# Side-chain swaps in a minibinder against azurin

The binder covers a largely nonpolar surface of azurin, a small bacterial copper protein. Several loops and the short helical segments beside them form this surface, which offers methionine, leucine, alanine and aromatic side chains along with exposed backbone groups. The binder is a helical chain of 78 residues that approaches it mainly with its first two helices.

Target sequence: MQYDNNELTAPATCKEITVTLHHTGKLAKEAMGHNWVLVNTPDVAAVANAGMAAGLASNYVAAGDKRVLAATKVVGGGESTSVTFSTAALKKGGSYAYLCTFPGHYALMHGTFKFE

Starting binder: QDFESDDEFLINLSKQFQKLIRRIKKEMKKNGDTEEVKEEIRSSIKSFMIDIKNHLDGLSKDQRDFLIKLLLFVLKKL

Backbone model:
Amino acid sequence: MQYDNNELTAPATCKEITVTLHHTGKLAKEAMGHNWVLVNTPDVAAVANAGMAAGLASNYVAAGDKRVLAATKVVGGGESTSVTFSTAALKKGGSYAYLCTFPGHYALMHGTFKFE
Amino acid sequence: QDFESDDEFLINLSKQFQKLIRRIKKEMKKNGDTEEVKEEIRSSIKSFMIDIKNHLDGLSKDQRDFLIKLLLFVLKKL
């Protein structure tokens, strides 16, 4: 299990971004779910911890967590999901990370998001 | 020893972890015991141990050691 890349880049001239996640595995979301969650880099651990405690019904993202800049729902094997979000809160050259918040997936499922 | 502080967080975390383990076992029964399915689950469990050691905040060393021991037990049954 891994994202295809450990780095994503969007031009700072973009006003809106769509990220699509394809889960290419076989296991159901209850056992091997994946999402894509965008945060400021310092917030990774706190968002992951809060998400794990929030549970699957909340797509492993705590309700109202203001540290989350964008998030997809959790999908299982063979499924796909997308999120479209505004870049108004992003700064050119800022330090951003993306991760899977499904319990235990961060070590192998994260990367750097560049807004340049 | 002292369960008064952080007890509610630890109880909730333990429940979520136990739910996840039950869901993994159920998925293994449904998909059979192919090496492909087992290896994907092993990868998830190994990643989880790394997260507990390096990335989860707010856990004591004893709590981390307990969760690691539990994950190793599950891994041995695969």
């Amino acid at each position: 299990m891994q994202y295809d890349n450990n780095e994503l880049t969007a031009p700072a001239t973009c006003k809106e971004i769509t990220v699509t996640l394809h889960h290419t595995g076989k296991l159901a979301k209850e056992a091997m779910g994946h999402n894509w969650v965008l945060v400021n880099t310092p917030d990774v651990a706190a968002v992951a911890n809060a998400g794990m405690a929030a549970g699957l019904a909340s797509n492993y993202v705590a309700a109202g967590d203001k540290r989350v800049l964008a998030a997809t729902k959790v999908v299982g094997g063979g499924e796909s999901t997308s999120v479209t979000f505004s870049t108004a809160a992003l700064k050119k050259g800022g330090s951003y990370a993306y991760l899977c918040t499904f319990p235990g997936h961060y070590a192998l499922m994260h990367g750097t998001f560049k807004f340049e | 020893q002292d369960f008064e502080s952080d007890d509610e967080f630890l109880i909730n975390l333990s429940k979520q972890f136990q739910k996840l383990i039950r869901r993994i076992k159920k998925e293994m029964k449904k998909n059979g015991d192919t090496e492909e399915v087992k290896e994907e689950i092993r990868s998830s469990i190994k990643s989880f141990m790394i997260d507990i050691k390096n990335h989860l905040d707010g856990l004591s060393k004893d709590q981390r050691d307990f969760l690691i021991k539990l994950l190793l037990f599950v891994l041995k049954k695969l």

All structures and changes in binding described here are computed, and none is measured. Each mutant is made from, and compared with, the best design so far, called the reference.

## 1. S44F

Binder S44, in helix 2, touches target M1 and M32 and hydrogen-bonds to H105. In terms of predicted binding, S44F is an improvement over the starting design and becomes the reference.

F44 rests against target M32 and H105, giving up the hydrogen bond and the M1 contact. Binder F9 and Q16 also gain contact with target M52, while N12 loses its hydrogen bond to target A53. An aromatic ring probably covers the methionine and histidine better than a small hydroxyl does.

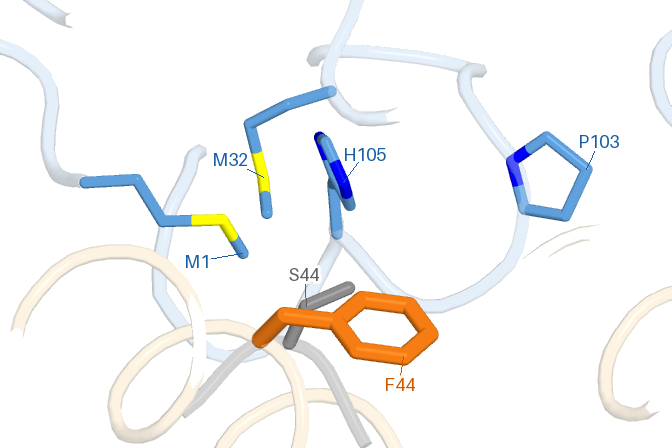
Binder swap S44F beside target M1, M32, P103 and H105, with the old side chain in gray, the new one in orange and target residues in blue. Each close-up shows one of several predicted models, with close polar atoms joined by dashes; a bond that most other predictions lack is treated as absent in the text.

## 2. E40R

Binder E40, in helix 2, lies against target G25, L27 and M32 and hydrogen-bonds to the K26 backbone. The E40R mutant is predicted to be a far worse binder than the reference and is set aside.

The model finds no reliable placement for it, so new contacts cannot be assigned. Arginine reverses the charge beside a target lysine and cannot accept a hydrogen bond from a backbone amide, either of which could explain the loss.

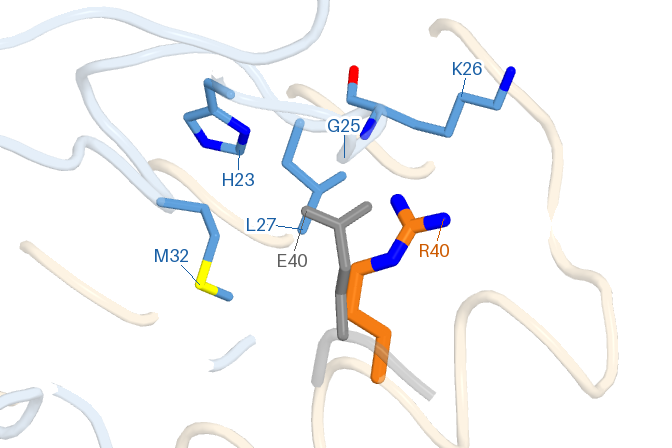
Binder swap E40R, laid onto the earlier design's pose, near target G25, K26, L27 and M32.

## 3. N31L

Binder N31, in helix 1, only grazes target K26 and L27. For the binder carrying N31L, the modelled association is favored over that of the reference, and the swap is carried forward.

L31 settles against both residues. Leucine likely suits the target leucine and the hydrocarbon stretch of the lysine better than a polar amide does.

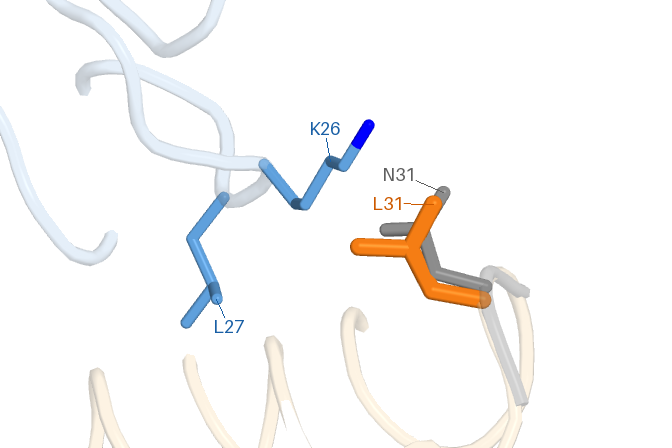
Binder swap N31L next to target K26 and L27.

## 4. S47G

Binder S47, in helix 2, hydrogen-bonds to the backbone of target G104 and H105 and touches L108. Compared with the reference, S47G shows a predicted loss of affinity and is not kept.

G47 makes only glancing contacts, and binder F44 loses touch with target H105. The missing hydroxyl is the likely cause, although glycine may also loosen the helix.

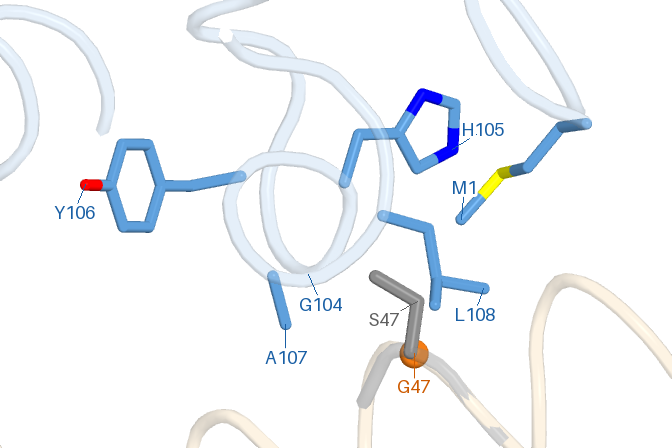
Binder swap S47G near target G104, H105, A107 and L108.

## 5. F9L, F17L and F66D

Binder F9, in helix 1, contacts target N49 and M52, whereas F17 in helix 1 and F66 in helix 3 make no lasting target contact. The computed result for F9L, F17L and F66D together is a gain in affinity, and all three enter the reference.

None of the new residues touches the target consistently. Elsewhere, binder Q16 gains a hydrogen bond to the target M52 backbone, L20 reaches target P103 and H55 reaches target Y106, while Q16 and K46 lose contact with target P103 and L108, respectively. The helices may sit slightly differently, but the contacts give no clear explanation and no single swap can be credited.

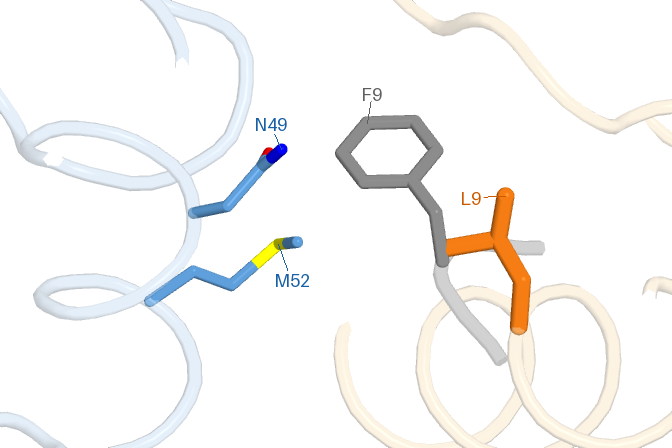
Binder swap F9L near target N49 and M52.

## 6. E36G and F48M

In helix 2, binder E36 brushes target K26, while F48 lies against target P103 and G104 and forms a backbone-to-backbone hydrogen bond with G104. With E36G and F48M, the modelled association deteriorates, so the reference stands.

G36 has no persistent contact. M48 retains the interactions with target G104 but loses P103, as does binder L20, and binder L13 leaves target M52. A flexible methionine may fill this space less well than a ring, though a glycine within the helix could also be responsible.

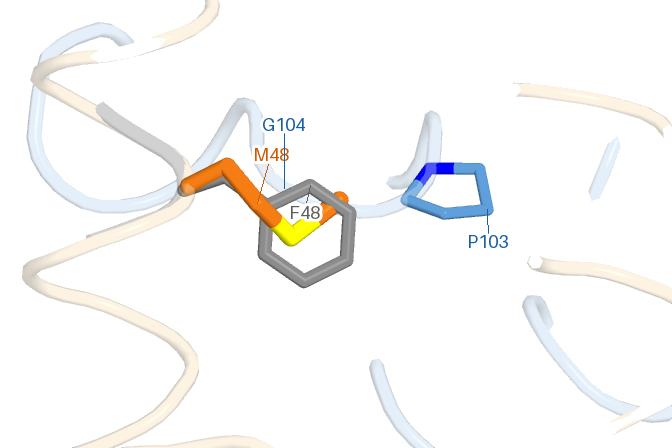
Binder swap F48M beside target P103 and G104.

## 7. S43I and F48H

Binder S43, in helix 2, hydrogen-bonds to the backbone of target M1, and F48 covers target P103 and G104. In terms of predicted binding, S43I with F48H is a large step backward, and neither is retained.

The complex cannot be modelled with confidence. Isoleucine removes a hydrogen-bonding hydroxyl and histidine brings polarity to a nonpolar contact, but this mutant does not separate the two effects.

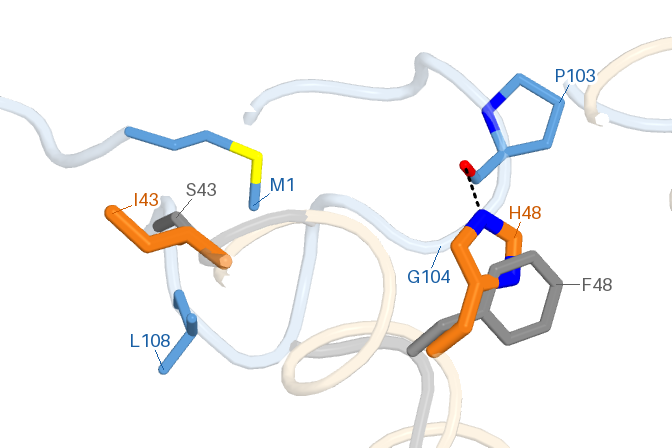
Binder swaps F48H and S43I near target M1, P103, G104 and L108.

## 8. E40Q

Binder E40 contacts target G25, L27 and M32 and bonds to the backbone of K26. The E40Q mutant is expected to be a far worse binder than the reference and is dropped.

Q40 keeps the hydrogen bond and still lies along target G25 to L27, though it leaves M32. Binder V37 loses target L27, and S47 loses its bond to target H105. These shifts seem modest for so large a penalty. Since glutamine has nearly the shape of glutamate, the negative charge probably matters, as the arginine result also suggests.

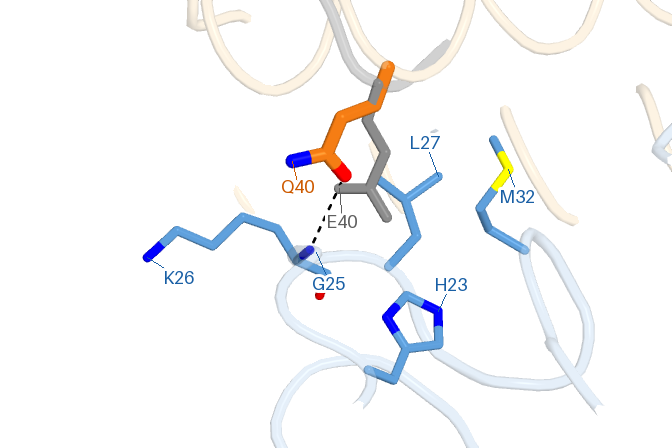
Binder swap E40Q beside target G25, K26, L27 and M32.

## 9. R23Y and S47Y

Binder R23, in helix 1, touches target E30 and A31 and hydrogen-bonds to the E30 backbone, while S47 bonds to the backbone of target G104 and H105. For the binder carrying R23Y and S47Y, the predicted association is strongly disfavored, and the reference is unchanged.

No dependable binding geometry emerges. Tyrosine may be too large for the space that serine occupies, and the other swap removes a positive charge near target E30. Either could account for the result.

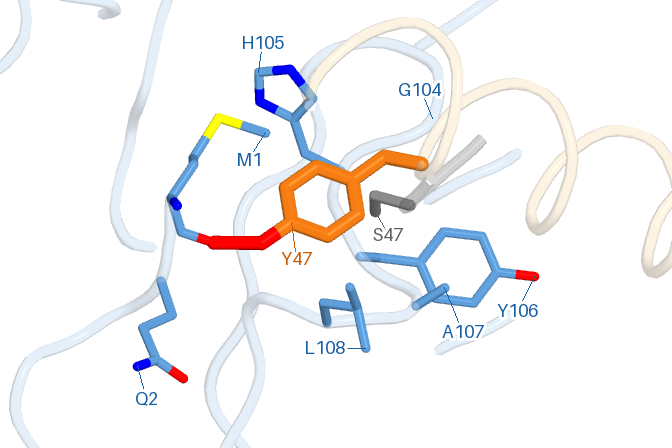
Binder swap S47Y near target G104, H105, Y106, A107 and L108.

## 10. L20V and I24F

In helix 1, binder L20 contacts target F102 and P103, and I24 just reaches target L27 and A31. Relative to the reference, the binder with L20V and I24F shows a computed loss of affinity and is discarded.

V20 keeps only target F102, while F24 lies against target L27, A31 and M32. Binder E40 loses target M32, and F48 loses target P103. The added contact from the ring apparently does not make up for what is lost nearby.

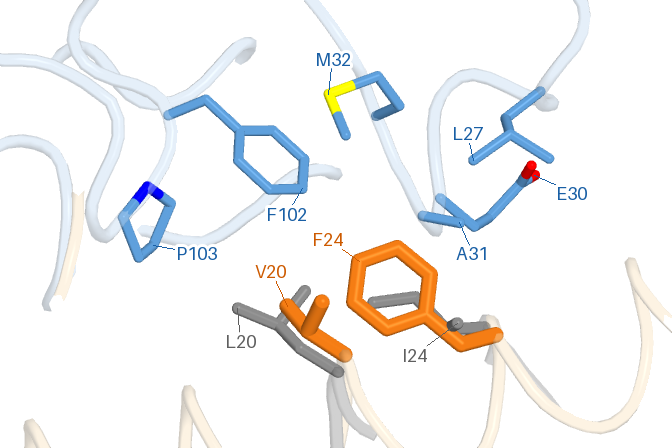
Binder swaps L20V and I24F near target L27, A31, M32, F102 and P103.

## 11. E40K

Binder E40 sits along target G25, L27 and M32, hydrogen-bonded to the K26 backbone. The prediction for E40K is a large loss of affinity, so glutamate stays.

The mutant has no well-defined position on the target. Lysine, like arginine and glutamine, lacks the negative charge, which strengthens the inference that this loop favors a carboxylate.

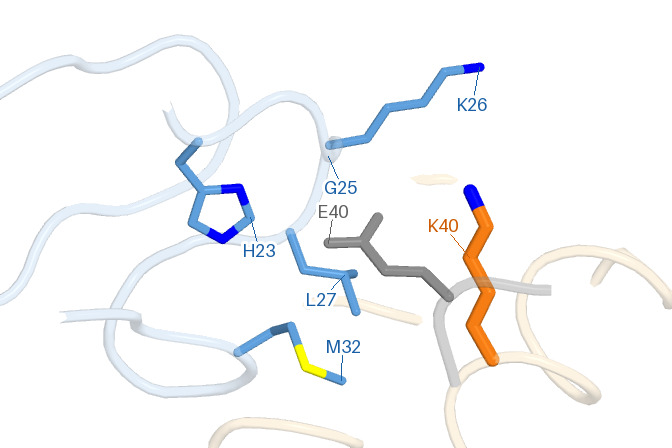
Binder swap E40K near target H23, G25, K26, L27 and M32.

## 12. E40L, S47R and F48R

Binder E40 hydrogen-bonds to the backbone of target K26, while S47 and F48 engage the target loop from P103 to H105. With E40L, S47R and F48R, the modelled association deteriorates sharply, and none is carried forward.

The placement of this binder is too uncertain to yield contacts. It loses the carboxylate and presents long, charged side chains to a mostly nonpolar loop. Each change is plausibly costly, but their shares are unknown.

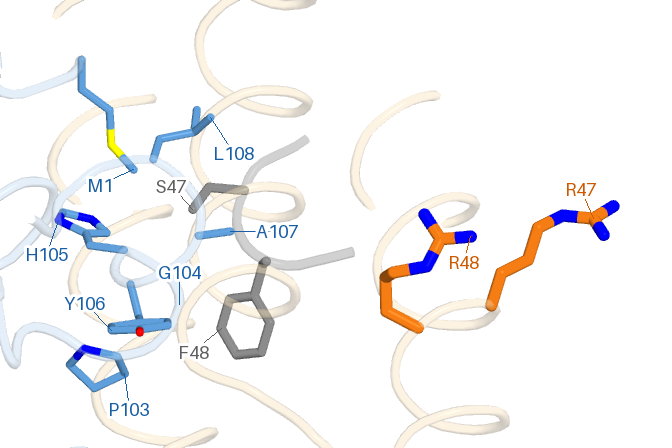
Binder swaps S47R and F48R, laid onto the earlier design's pose, near target P103, G104, H105 and L108.

## 13. Q16R and F44V

Binder Q16, in helix 1, touches target M52 and hydrogen-bonds to its backbone, and F44 lies against target M32 and H105. In terms of predicted binding, Q16R with F44V is a major step backward, and the reference remains.

The model does not settle on a trustworthy complex. Valine, like the original serine, may be too small to cover the methionine and histidine, but the arginine could contribute as well.

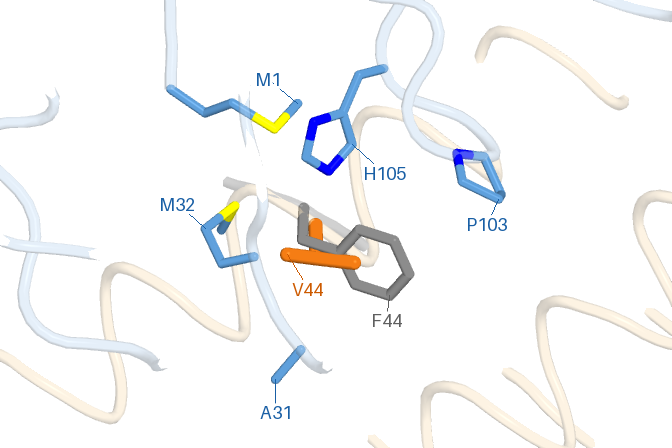
Binder swap F44V near target M32, P103 and H105.

## 14. L20V

Binder L20 contacts target F102 and P103, and here it is swapped alone. The L20V mutant is predicted to be a worse binder than the reference and is not adopted.

V20 touches target A31 and F102 but again misses P103. Binder R23 loses its hydrogen bond to target E30, and V37 and E40 lose target L27 and M32, respectively. The shorter, branched side chain probably fits less well, and this swap is enough to lower predicted affinity without I24F.

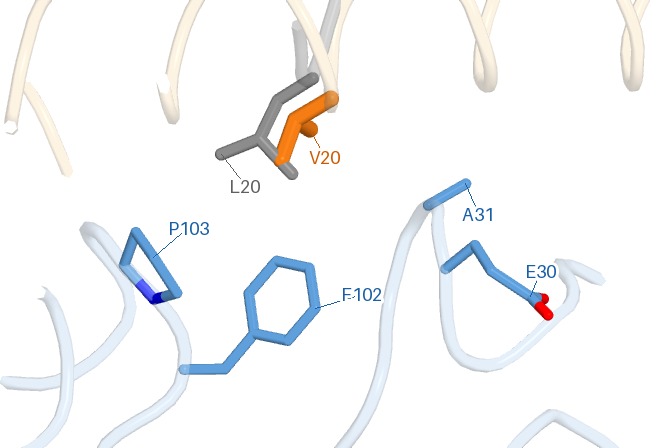
Binder swap L20V near target E30, A31, F102 and P103.

## 15. D2P and N12F

Binder D2, in the N-terminal loop, and N12, in helix 1, have no regular target contact in the reference. For the binder carrying D2P and N12F, the computed association is favored, and this mutant becomes the reference.

P2 lies against target N49, A50 and A53, and F12 against M52 and A53. Binder Q16 gives up target M52, and L20 loses target P103. Nonpolar rings plausibly suit this alanine- and methionine-bearing helix, although neither swap is tested alone.

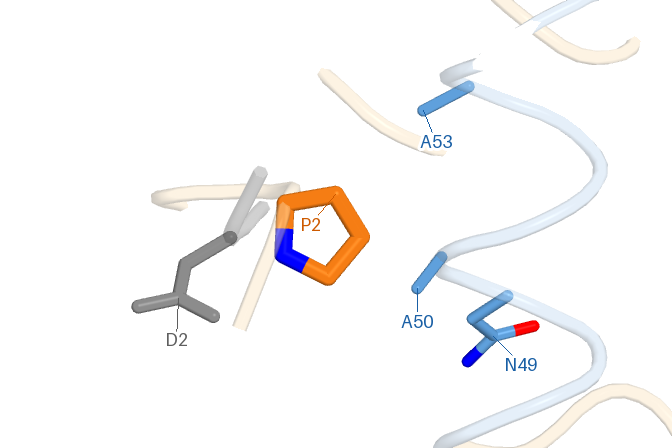
Binder swap D2P beside target N49, A50 and A53.

## 16. F48H

In the current reference, binder F48 rests on target G104, and their backbones share a hydrogen bond. In comparison, F48H shows a large predicted loss of affinity and is not kept.

H48 still touches target G104 and hydrogen-bonds to the P103 backbone, but the bond to G104 is gone. Binder E36, V37 and F44 lose target K26, L27 and H105, respectively. The new bond probably does not repay the cost of burying a polar ring. This swap may also explain much of the result for mutant 7.

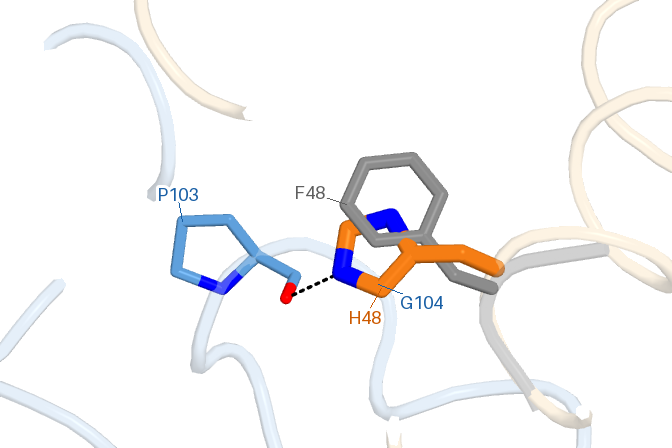
Binder swap F48H beside target P103 and G104.

## The resulting design

The best design is mutant 15, which carries D2P, F9L, N12F, F17L, N31L, S44F and F66D. It is predicted to bind far better than the starting design, and its interface is modelled with confidence.

Final binder: QPFESDDELLIFLSKQLQKLIRRIKKEMKKLGDTEEVKEEIRSFIKSFMIDIKNHLDGLSKDQRDDLIKLLLFVLKKL

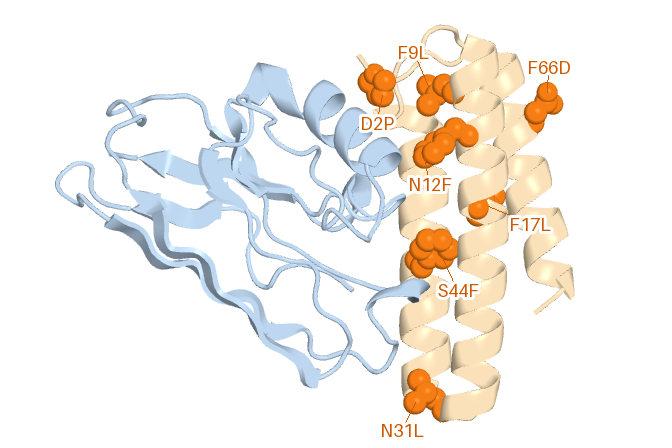
The whole final complex, with the target in pale blue, the binder in pale orange and the side chains that differ from the start as orange spheres.

## What the predictions favor on this target

Binder helix 2 carries the core of the modelled interface. The predictions favor glutamate at position 40 beside target K26, phenylalanine at 44 against target M32 and H105, serine at 47 bonded to the backbone of target G104 and H105, and phenylalanine at 48 over target G104. Binder D51 bonds to the backbone of target Y106 and A107 but is never varied.

Around this core, nonpolar side chains are favored: leucine at binder position 20 against target F102, leucine at 31 against target K26 and L27, and, as a pair, proline at 2 and phenylalanine at 12 on the target helix from N49 to A53.

The predictions argue against neutralizing or reversing the charge at binder position 40, placing histidine at 48, removing the side chain at 47, or shortening leucine 20. Bulky residues at 47, valine at 44 and methionine or arginine at 48 also appear unfavorable, though they are seen only alongside other swaps.